Engineer: The target is an Immunity protein 63 domain-containing protein from Hymenobacter: MLALGALEAVVKALGQQLDAPPELLPTFGYNRDFAYPEVRVSQAGYHWVIVERGREEENRVFAQLDELLYQVFESVTFSLASSYELRHRIEGQDSRILLFARQVALLAQLDASWADRCRTKADFYLTGRP

The starting design is an 86-residue minibinder: SRRAFRFYYMNRNEQLLYRRLKRYLEAAADSRRARESPLFQELLRIYREARAEGDPEEFYRAAREILEENGVSPPEVLAIFESFVR

A model of the two together, with the target as the first chain:
């Protein structure tokens, strides 16, 4: 299991690979409140934490590093893809189509299995609209 | 209806961005920079309406439409409004 400093280095390296602004990354071991995501490490595993108004509203624990990293980069790539979709918006098309396609492509730069997981979820959201 | 709800369902990542937006709207409502931001004021108005009606999902849908109409993405507006609370 990685210590927090090592986890931070991994997350930052993957963020650099995507050319993601640092402001899209979670904090490490401290909160910024306002639902800004935080990552922690404990004996229980890797945590994704959301603090609002000084309270831990979410504390998701992952035993596997891969799962925590997927949570982080699903969030980061969603933000990047949202900005991309706006710049390339296709009038008259559901904006989620281009957004999810971009998100999947970004995740594929990091990990093919993450891209596959994201694609499956995106297909569910899009095909649930007949 | 359930069909309409499934059509507009926000995933967790999108919901989180709008939760952050809500928090900034609450915290910066009285700031000078917020008063000078028409986008902030429009989003604050719909937030207050949704809260008054007890319908938080309506805020998420309406906020998304307002951001799209104004040509801004959620991460862009979050960065701007975060500066209003600092």
């Amino acid at each position: 299991m990685l210590a927090l400093g090592a986890l931070e280095a991994v997350v930052k390296a993957l963020g650099q690979q995507l050319d993601a602004p640092p402001e899209l990354l979670p904090t490490f071991g401290y909160n910024r409140d306002f639902a800004y995501p935080e990552v922690r490490v404990s004996q229980a595993g890797y945590h994704w934490v959301i603090v609002e108004r000084g309270r831990e509203e979410e504390n998701r624990v992952f035993a596997q590093l891969d799962e925590l990293l997927y949570q982080v980069f699903e969030s980061v790539t969603f933000s990047l893809a949202s900005s991309y979709e706006l710049r390339h918006r296709i009038e008259g098309q559901d904006s989620r189509i281009l957004l999810f396609a971009r998100q999947v492509a970004l995740l594929a730069q990091l990990d093919a299995s993450w891209a596959d997981r994201c694609r499956t979820k995106a297909d569910f959201y899009l095909t649930g609209r007949p | 209806s359930r069909r309409a709800f499934r059509f507009y369902y926000m995933n967790r990542n999108e919901q989180l961005l709008y939760r952050r937006l809500k928090r900034y709207l609450e915290a910066a409502a009285d700031s000078r920079r917020a008063r000078e931001s028409p986008l902030f004021q429009e989003l604050l108005r719909i937030y207050r309406e949704a809260r008054a009606e007890g319908d938080p999902e309506e805020f998420y849908r309406a906020a998304r439409e307002i951001l799209e109409e104004n040509g801004v993405s959620p991460p862009e507006v979050l960065a701007i409004f975060e500066s209003f609370v600092r």

Where do they meet?

Analyst: Binder helix 2 lies across the target's aromatic F34, Y36 and F78 and forms salt bridges with E52, R53 and E58. Helices 5 and 6 and nearby loops add contacts. Every structure and effect here is computed rather than measured, with outcomes drawn from comparing predicted interfaces. Edited residues are always the binder's, and their partners the target's.

Engineer: What does R20Y/Y24L/E26N do? In helix 2, R20 rests on A35 and Y36, Y24 meets F34, and E26 pairs with R53.

Analyst: Predicted affinity decreases sharply, and no reliable pose emerges. Disturbing aromatic packing and a salt bridge together may unseat the helix.

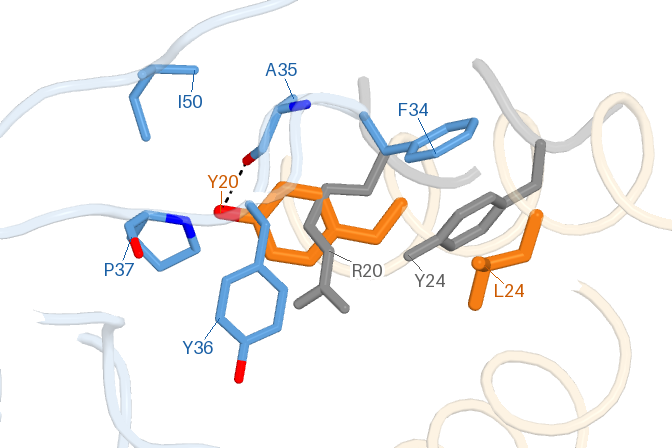
R20Y/Y24L near target F34, A35 and Y36, with old side chains gray, new ones orange and target residues blue. Only one of the repeated predictions is pictured each time, with dashes for its possible hydrogen bonds; a bond that most other predictions lack is treated as absent in the text.

Engineer: And R23M/G71Q/E82D? R23 touches F34, E52 and R53, loop residue G71 grazes L86, and E82 in helix 6 pairs with R32.

Analyst: It is predicted to be neutral, so the start remains the running best. All three keep their partners, suggesting that methionine can supply the packing and aspartate the charge.

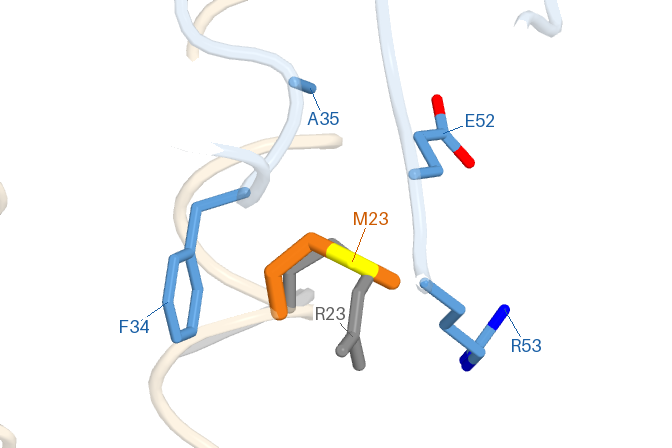
R23M beside target F34, E52 and R53.

Engineer: What about Y8L/Y9K/S37N/A79P? Only Y9, in a loop, has a steady partner, Y125.

Analyst: This mutant outperforms in silico and becomes the running best. K9 loses that contact, P79 brushes E23, and binder N11 gains F78. These small changes don't clearly explain the gain.

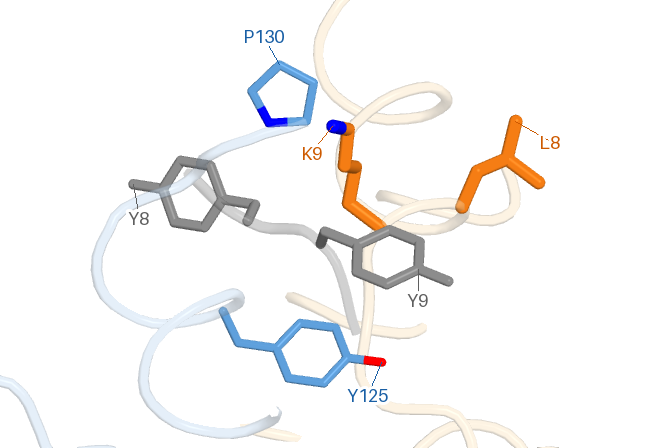
Y8L/Y9K near target Y125 and P130.

Engineer: How about E14T/R20E/R23L/E26D, all in helix 2? E14 touches F78, R20 meets A35 and Y36, and R23 and E26 pair with E52 and R53 respectively.

Analyst: A large predicted loss, with no dependable placement. Removing two arginines and adding an acid may suit the target's acidic strands poorly.

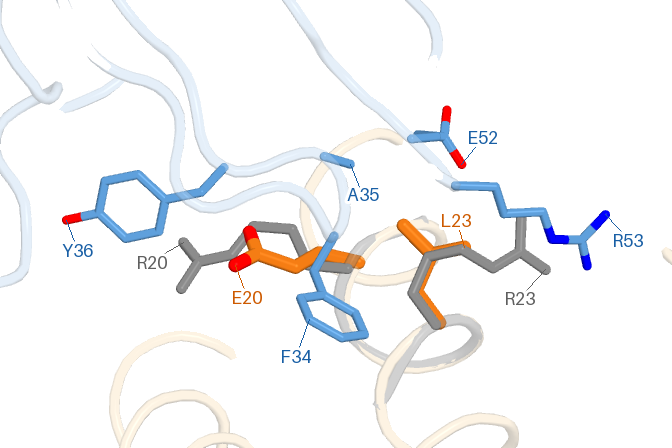
R20E/R23L overlaid on the earlier pose, near target F34, Y36 and E52.

Engineer: And L16M/R64T/E82P? L16 sits against I50, R64 in helix 5 hydrogen-bonds to S95, and E82 pairs with R32.

Analyst: Computed binding goes down steeply. The binder docks differently, M16 and T64 lack steady partners, and P82 makes a backbone hydrogen bond to R89. Losing three separate anchors probably undoes the original fit.

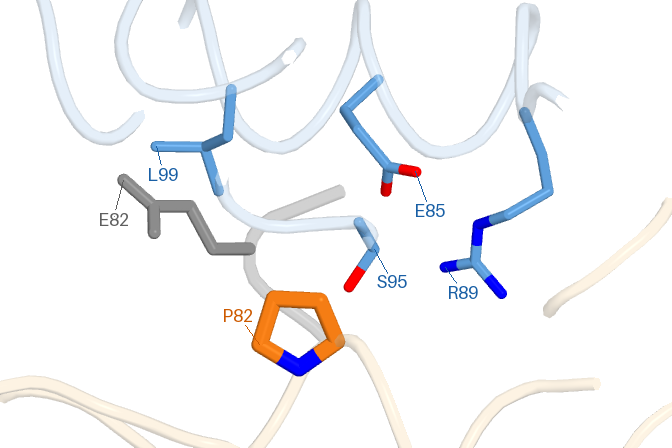
E82P near target R89 and S95, with the old binder overlaid on the new pose.

Engineer: What of N11T/E14D/L17H? All three touch F78, and loop residue N11 also meets Y125.

Analyst: Predicted affinity increases, and these edits carry forward. T11 lies against F100 and Y125, while D14 and H17 keep F78. New hydrogen bonds join H17 to S79 and binder N13 to E74. Polar bonds around the aromatic contact plausibly help, though no edit is isolated.

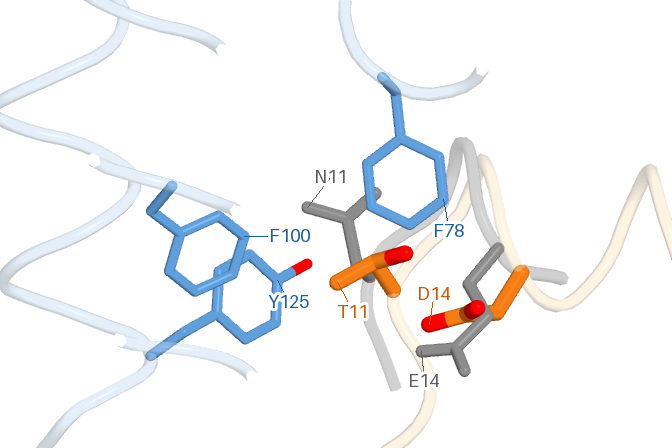
N11T/E14D among target F78, F100 and Y125.

Engineer: And R12S/H17R/Y24F/P79A? R12 pairs with E58, H17 meets F78 and S79, Y24 touches F34, and P79 rests on E23.

Analyst: It underperforms badly in silico. R17 and F24 keep those partners, but S12 and A79 lose theirs, and binder N13 and E76 lose hydrogen bonds. The scattered losses may add up.

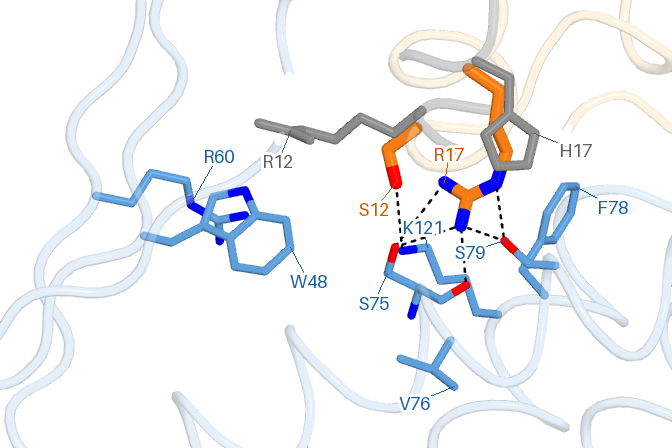
R12S/H17R near target R60, S75, F78 and S79.

Engineer: What happens with F5Y/L8A/R12P/V72L? L8 lies against R96 and R12 pairs with E58, while F5 grazes D94 and V72 grazes L86.

Analyst: It is predicted to be strongly deleterious. With no trustworthy pose, contacts cannot identify the cause.

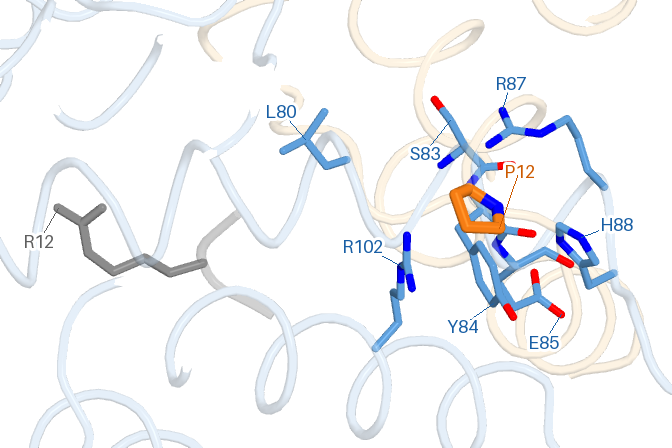
R12P overlaid on the earlier pose, with target S83, Y84 and R87.

Engineer: And L8T/R20M/R64Y? L8 meets R96, R20 covers A35 and Y36, and R64 bonds to S95.

Analyst: Computed binding goes far down. The pose shifts and none of the new residues holds a steady contact, perhaps because several supports change at once.

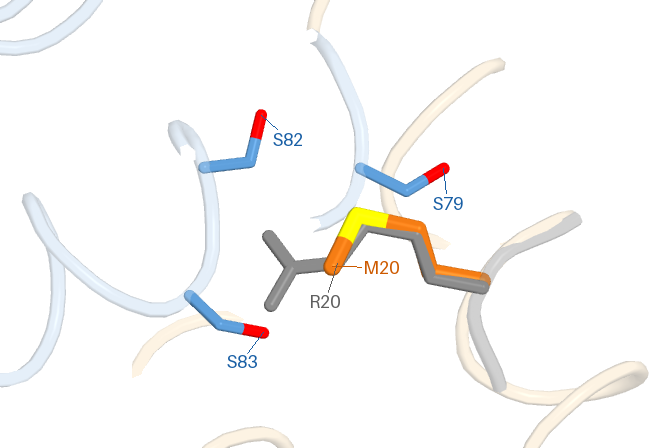
R20M near target S79, S82 and S83, with the old binder overlaid on the new pose.

Engineer: How does D14E/R20N/Y24A fare? D14 touches F78, R20 meets A35 and Y36, and Y24 leans on F34.

Analyst: The predicted loss is large. E14 gains a salt bridge to R96 and N20 bonds to the backbone of F34 and A35, but N20 misses Y36 and A24 hardly reaches F34. The new polar contacts apparently cannot replace the packing of larger side chains.

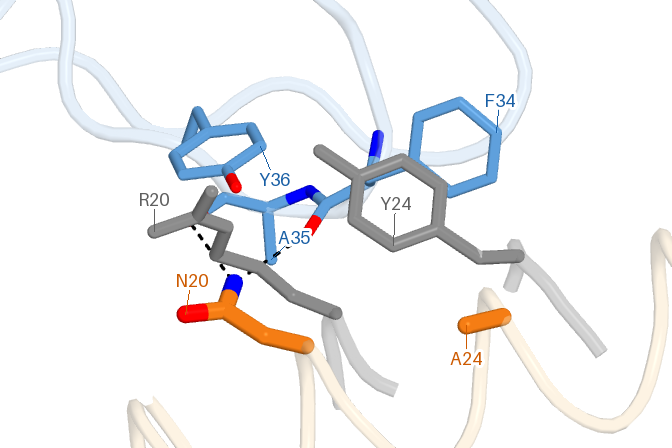
R20N/Y24A beside target F34, A35 and Y36.

Engineer: And R12P/R51E/S73A? R12 pairs with E58 but sits near positive R60, R51 has no steady partner, and loop residue S73 touches S82 and bonds to S83.

Analyst: A predicted gain makes this the running best. P12 just brushes Y125, E51 stays free, and A73 keeps S82. Proline may suit the start of helix 2 and relieve repulsion, but R12P also appears in an earlier heavy loss, so context seems to matter.

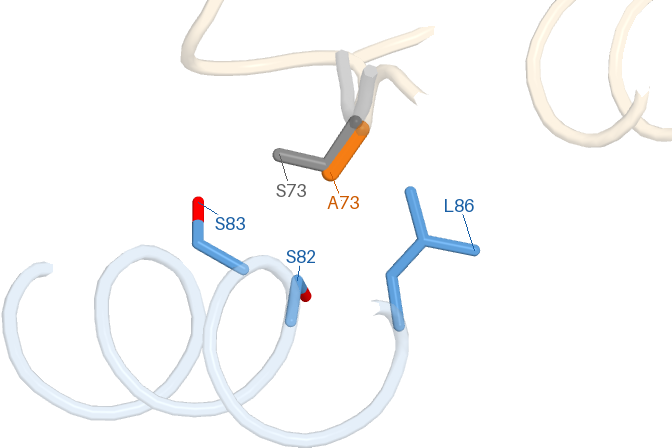
S73A beside target S82, S83 and L86.

Engineer: What about R20H/R23N/E76D? R20 covers A35 and Y36, R23 pairs with E52, and E76 in helix 6 engages S83 and R87.

Analyst: Predicted affinity decreases greatly. H20 retains its partners, but N23 only hydrogen-bonds to E52, and D76 keeps S83 without R87. The two missing salt bridges may be responsible.

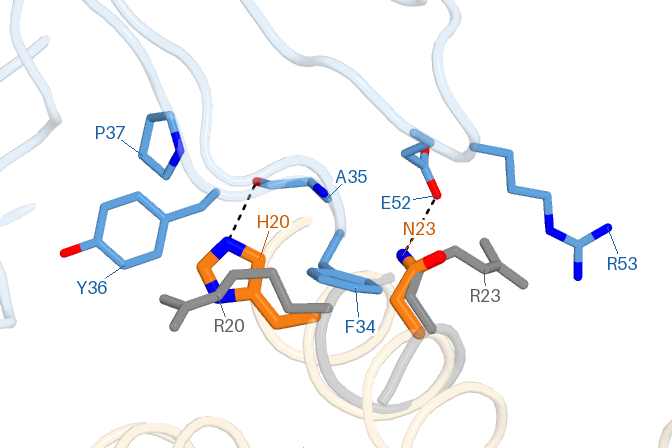
R20H/R23N near target F34, A35, Y36 and E52.

Engineer: And N13R/V72A/E76D? N13 bonds to E74 and touches F78, V72 grazes L86, and E76 pairs with R87.

Analyst: This mutant underperforms heavily in silico. R13 gains a salt bridge to E74, but those from binder positions 23 and 76 disappear. Aspartate again looks too short for R87, though E76D is never tested alone.

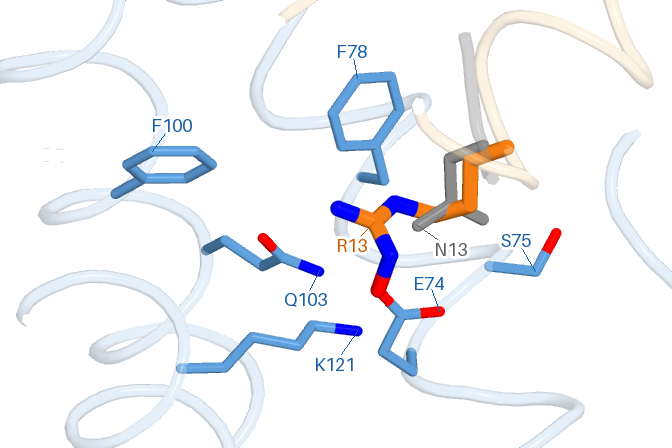
N13R beside target E74, S75 and F78.

Engineer: What does P12D/H17F/R20M do? P12 grazes Y125, H17 meets F78 and bonds to S79, and R20 covers A35 and Y36.

Analyst: Computed binding goes down. D12 pairs with K121, and F17 and M20 preserve the packing. Phenylalanine cannot supply histidine's hydrogen bond, which may contribute, as may losing arginine's charge.

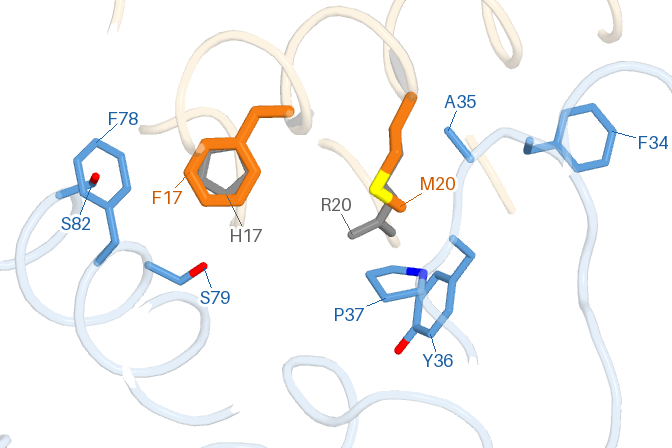
H17F/R20M near target A35, Y36, F78 and S79.

Engineer: And K9R/N13V/R20Q? K9 now rests on Y125, N13 bonds to E74, and R20 spans A35 and Y36.

Analyst: It is predicted to be deleterious. R9 bonds to Y125's backbone but approaches positive R96, V13 touches S75 and F78 without bonding to E74, and Q20 keeps only A35. Repulsion and lost contacts could both matter.

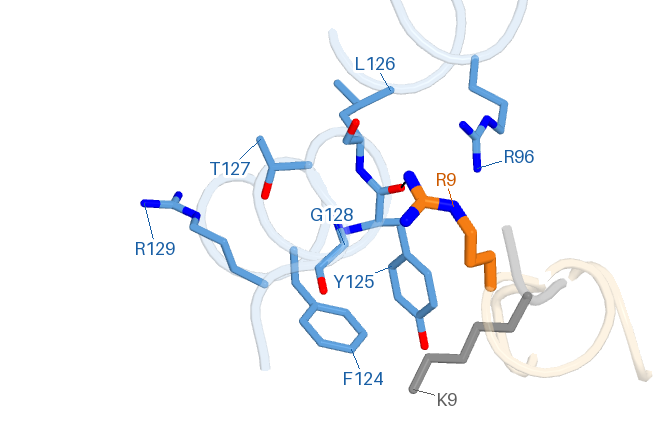
K9R near target R96 and Y125.

Engineer: How about F5N/K9E/V85I? F5 in helix 1 has no steady partner, K9 meets Y125, and V85 in helix 6 touches F34.

Analyst: Predicted affinity is about unchanged, so the running best stays. N5 remains free, E9 skims Y125, and I85 keeps F34, probably because isoleucine offers similar hydrophobic packing.

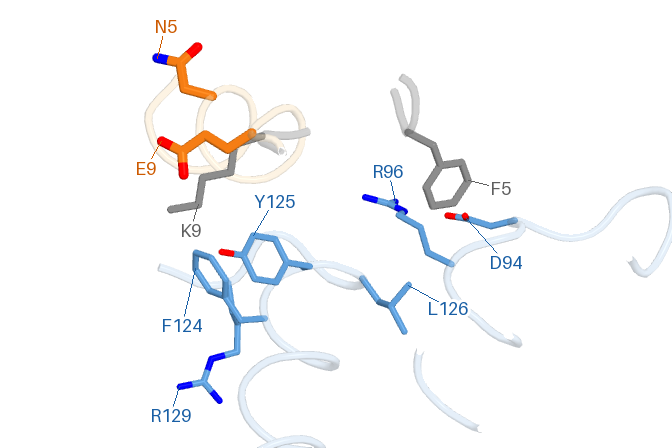
F5N/K9E near target D94, R96 and Y125.

Engineer: And R23Q/E68K/A73G? R23 pairs with E52, E68 in helix 5 pairs with R89, and A73 touches S82.

Analyst: That gives a predicted loss. Q23 trades the salt bridge for a hydrogen bond, K68 puts positive charge beside R89, and G73 leaves S82. Poorer charge matching is a likely contributor.

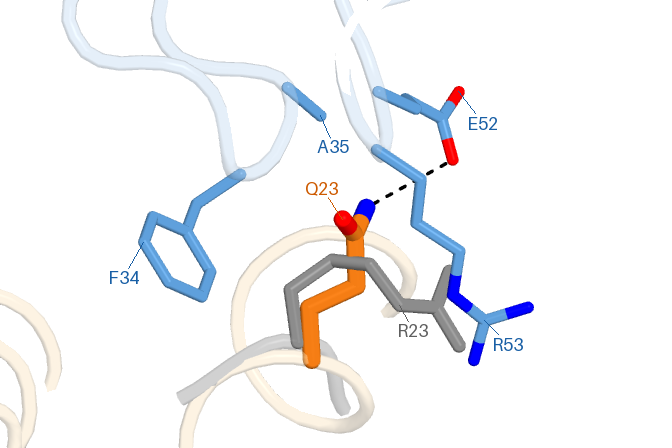
R23Q beside target F34, E52 and R53.

Engineer: What of P12A/R64Q/P79S/V85N? P12 grazes Y125, R64 bonds to S95, P79 meets E23, and V85 touches F34.

Analyst: Computed binding goes down sharply. A12 still grazes Y125, but Q64 loses S95, and S79 and N85 scarcely reach their partners. Polar asparagine probably suits F34 poorly, though the blame may be shared.

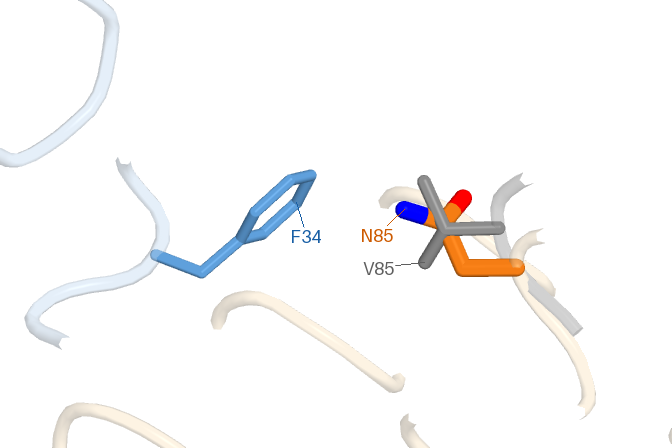
V85N beside target F34.

Engineer: Which design comes out best overall?

Analyst: The one carrying Y8L/Y9K/N11T/R12P/E14D/L17H/S37N/R51E/S73A/A79P, which far outperforms the start in silico and has a confidently predicted interface: SRRAFRFLKMTPNDQLHYRRLKRYLEAAADSRRARENPLFQELLRIYREAEAEGDPEEFYRAAREILEENGVAPPEVLPIFESFVR

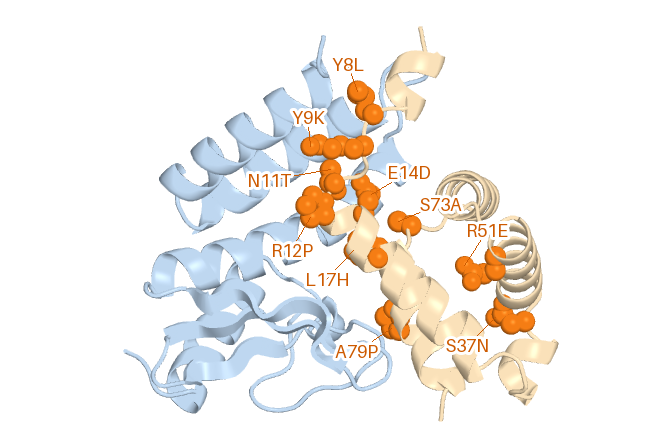
The final complex, with the target pale blue, the binder pale orange and side chains differing from the start as orange spheres.

Engineer: What does this target want from a binder?

Analyst: Because edits come in groups, individual preferences are inferences. The predictions favor a helix covering both aromatic patches. Around target F34, A35 and Y36, that means long or bulky side chains at binder R20, R23 and Y24, supported by hydrophobic L16 and valine or isoleucine at 85. Around target F78, they favor packing combined with hydrogen bonds, from binder N13 to E74 and H17 to S79, with compact T11 and D14 nearby.

Elsewhere they favor matched charges: binder R19 and R23 facing target E52, and acids at binder 26, 68, 76 and 82 facing target R53, R89, R87 and R32 respectively. Binder R64 adds a hydrogen bond to target S95.

Every mutant replacing binder R20, Y24 or R64 shows a predicted loss. The predictions also argue against shortening E76, making position 68 positive or making position 85 polar.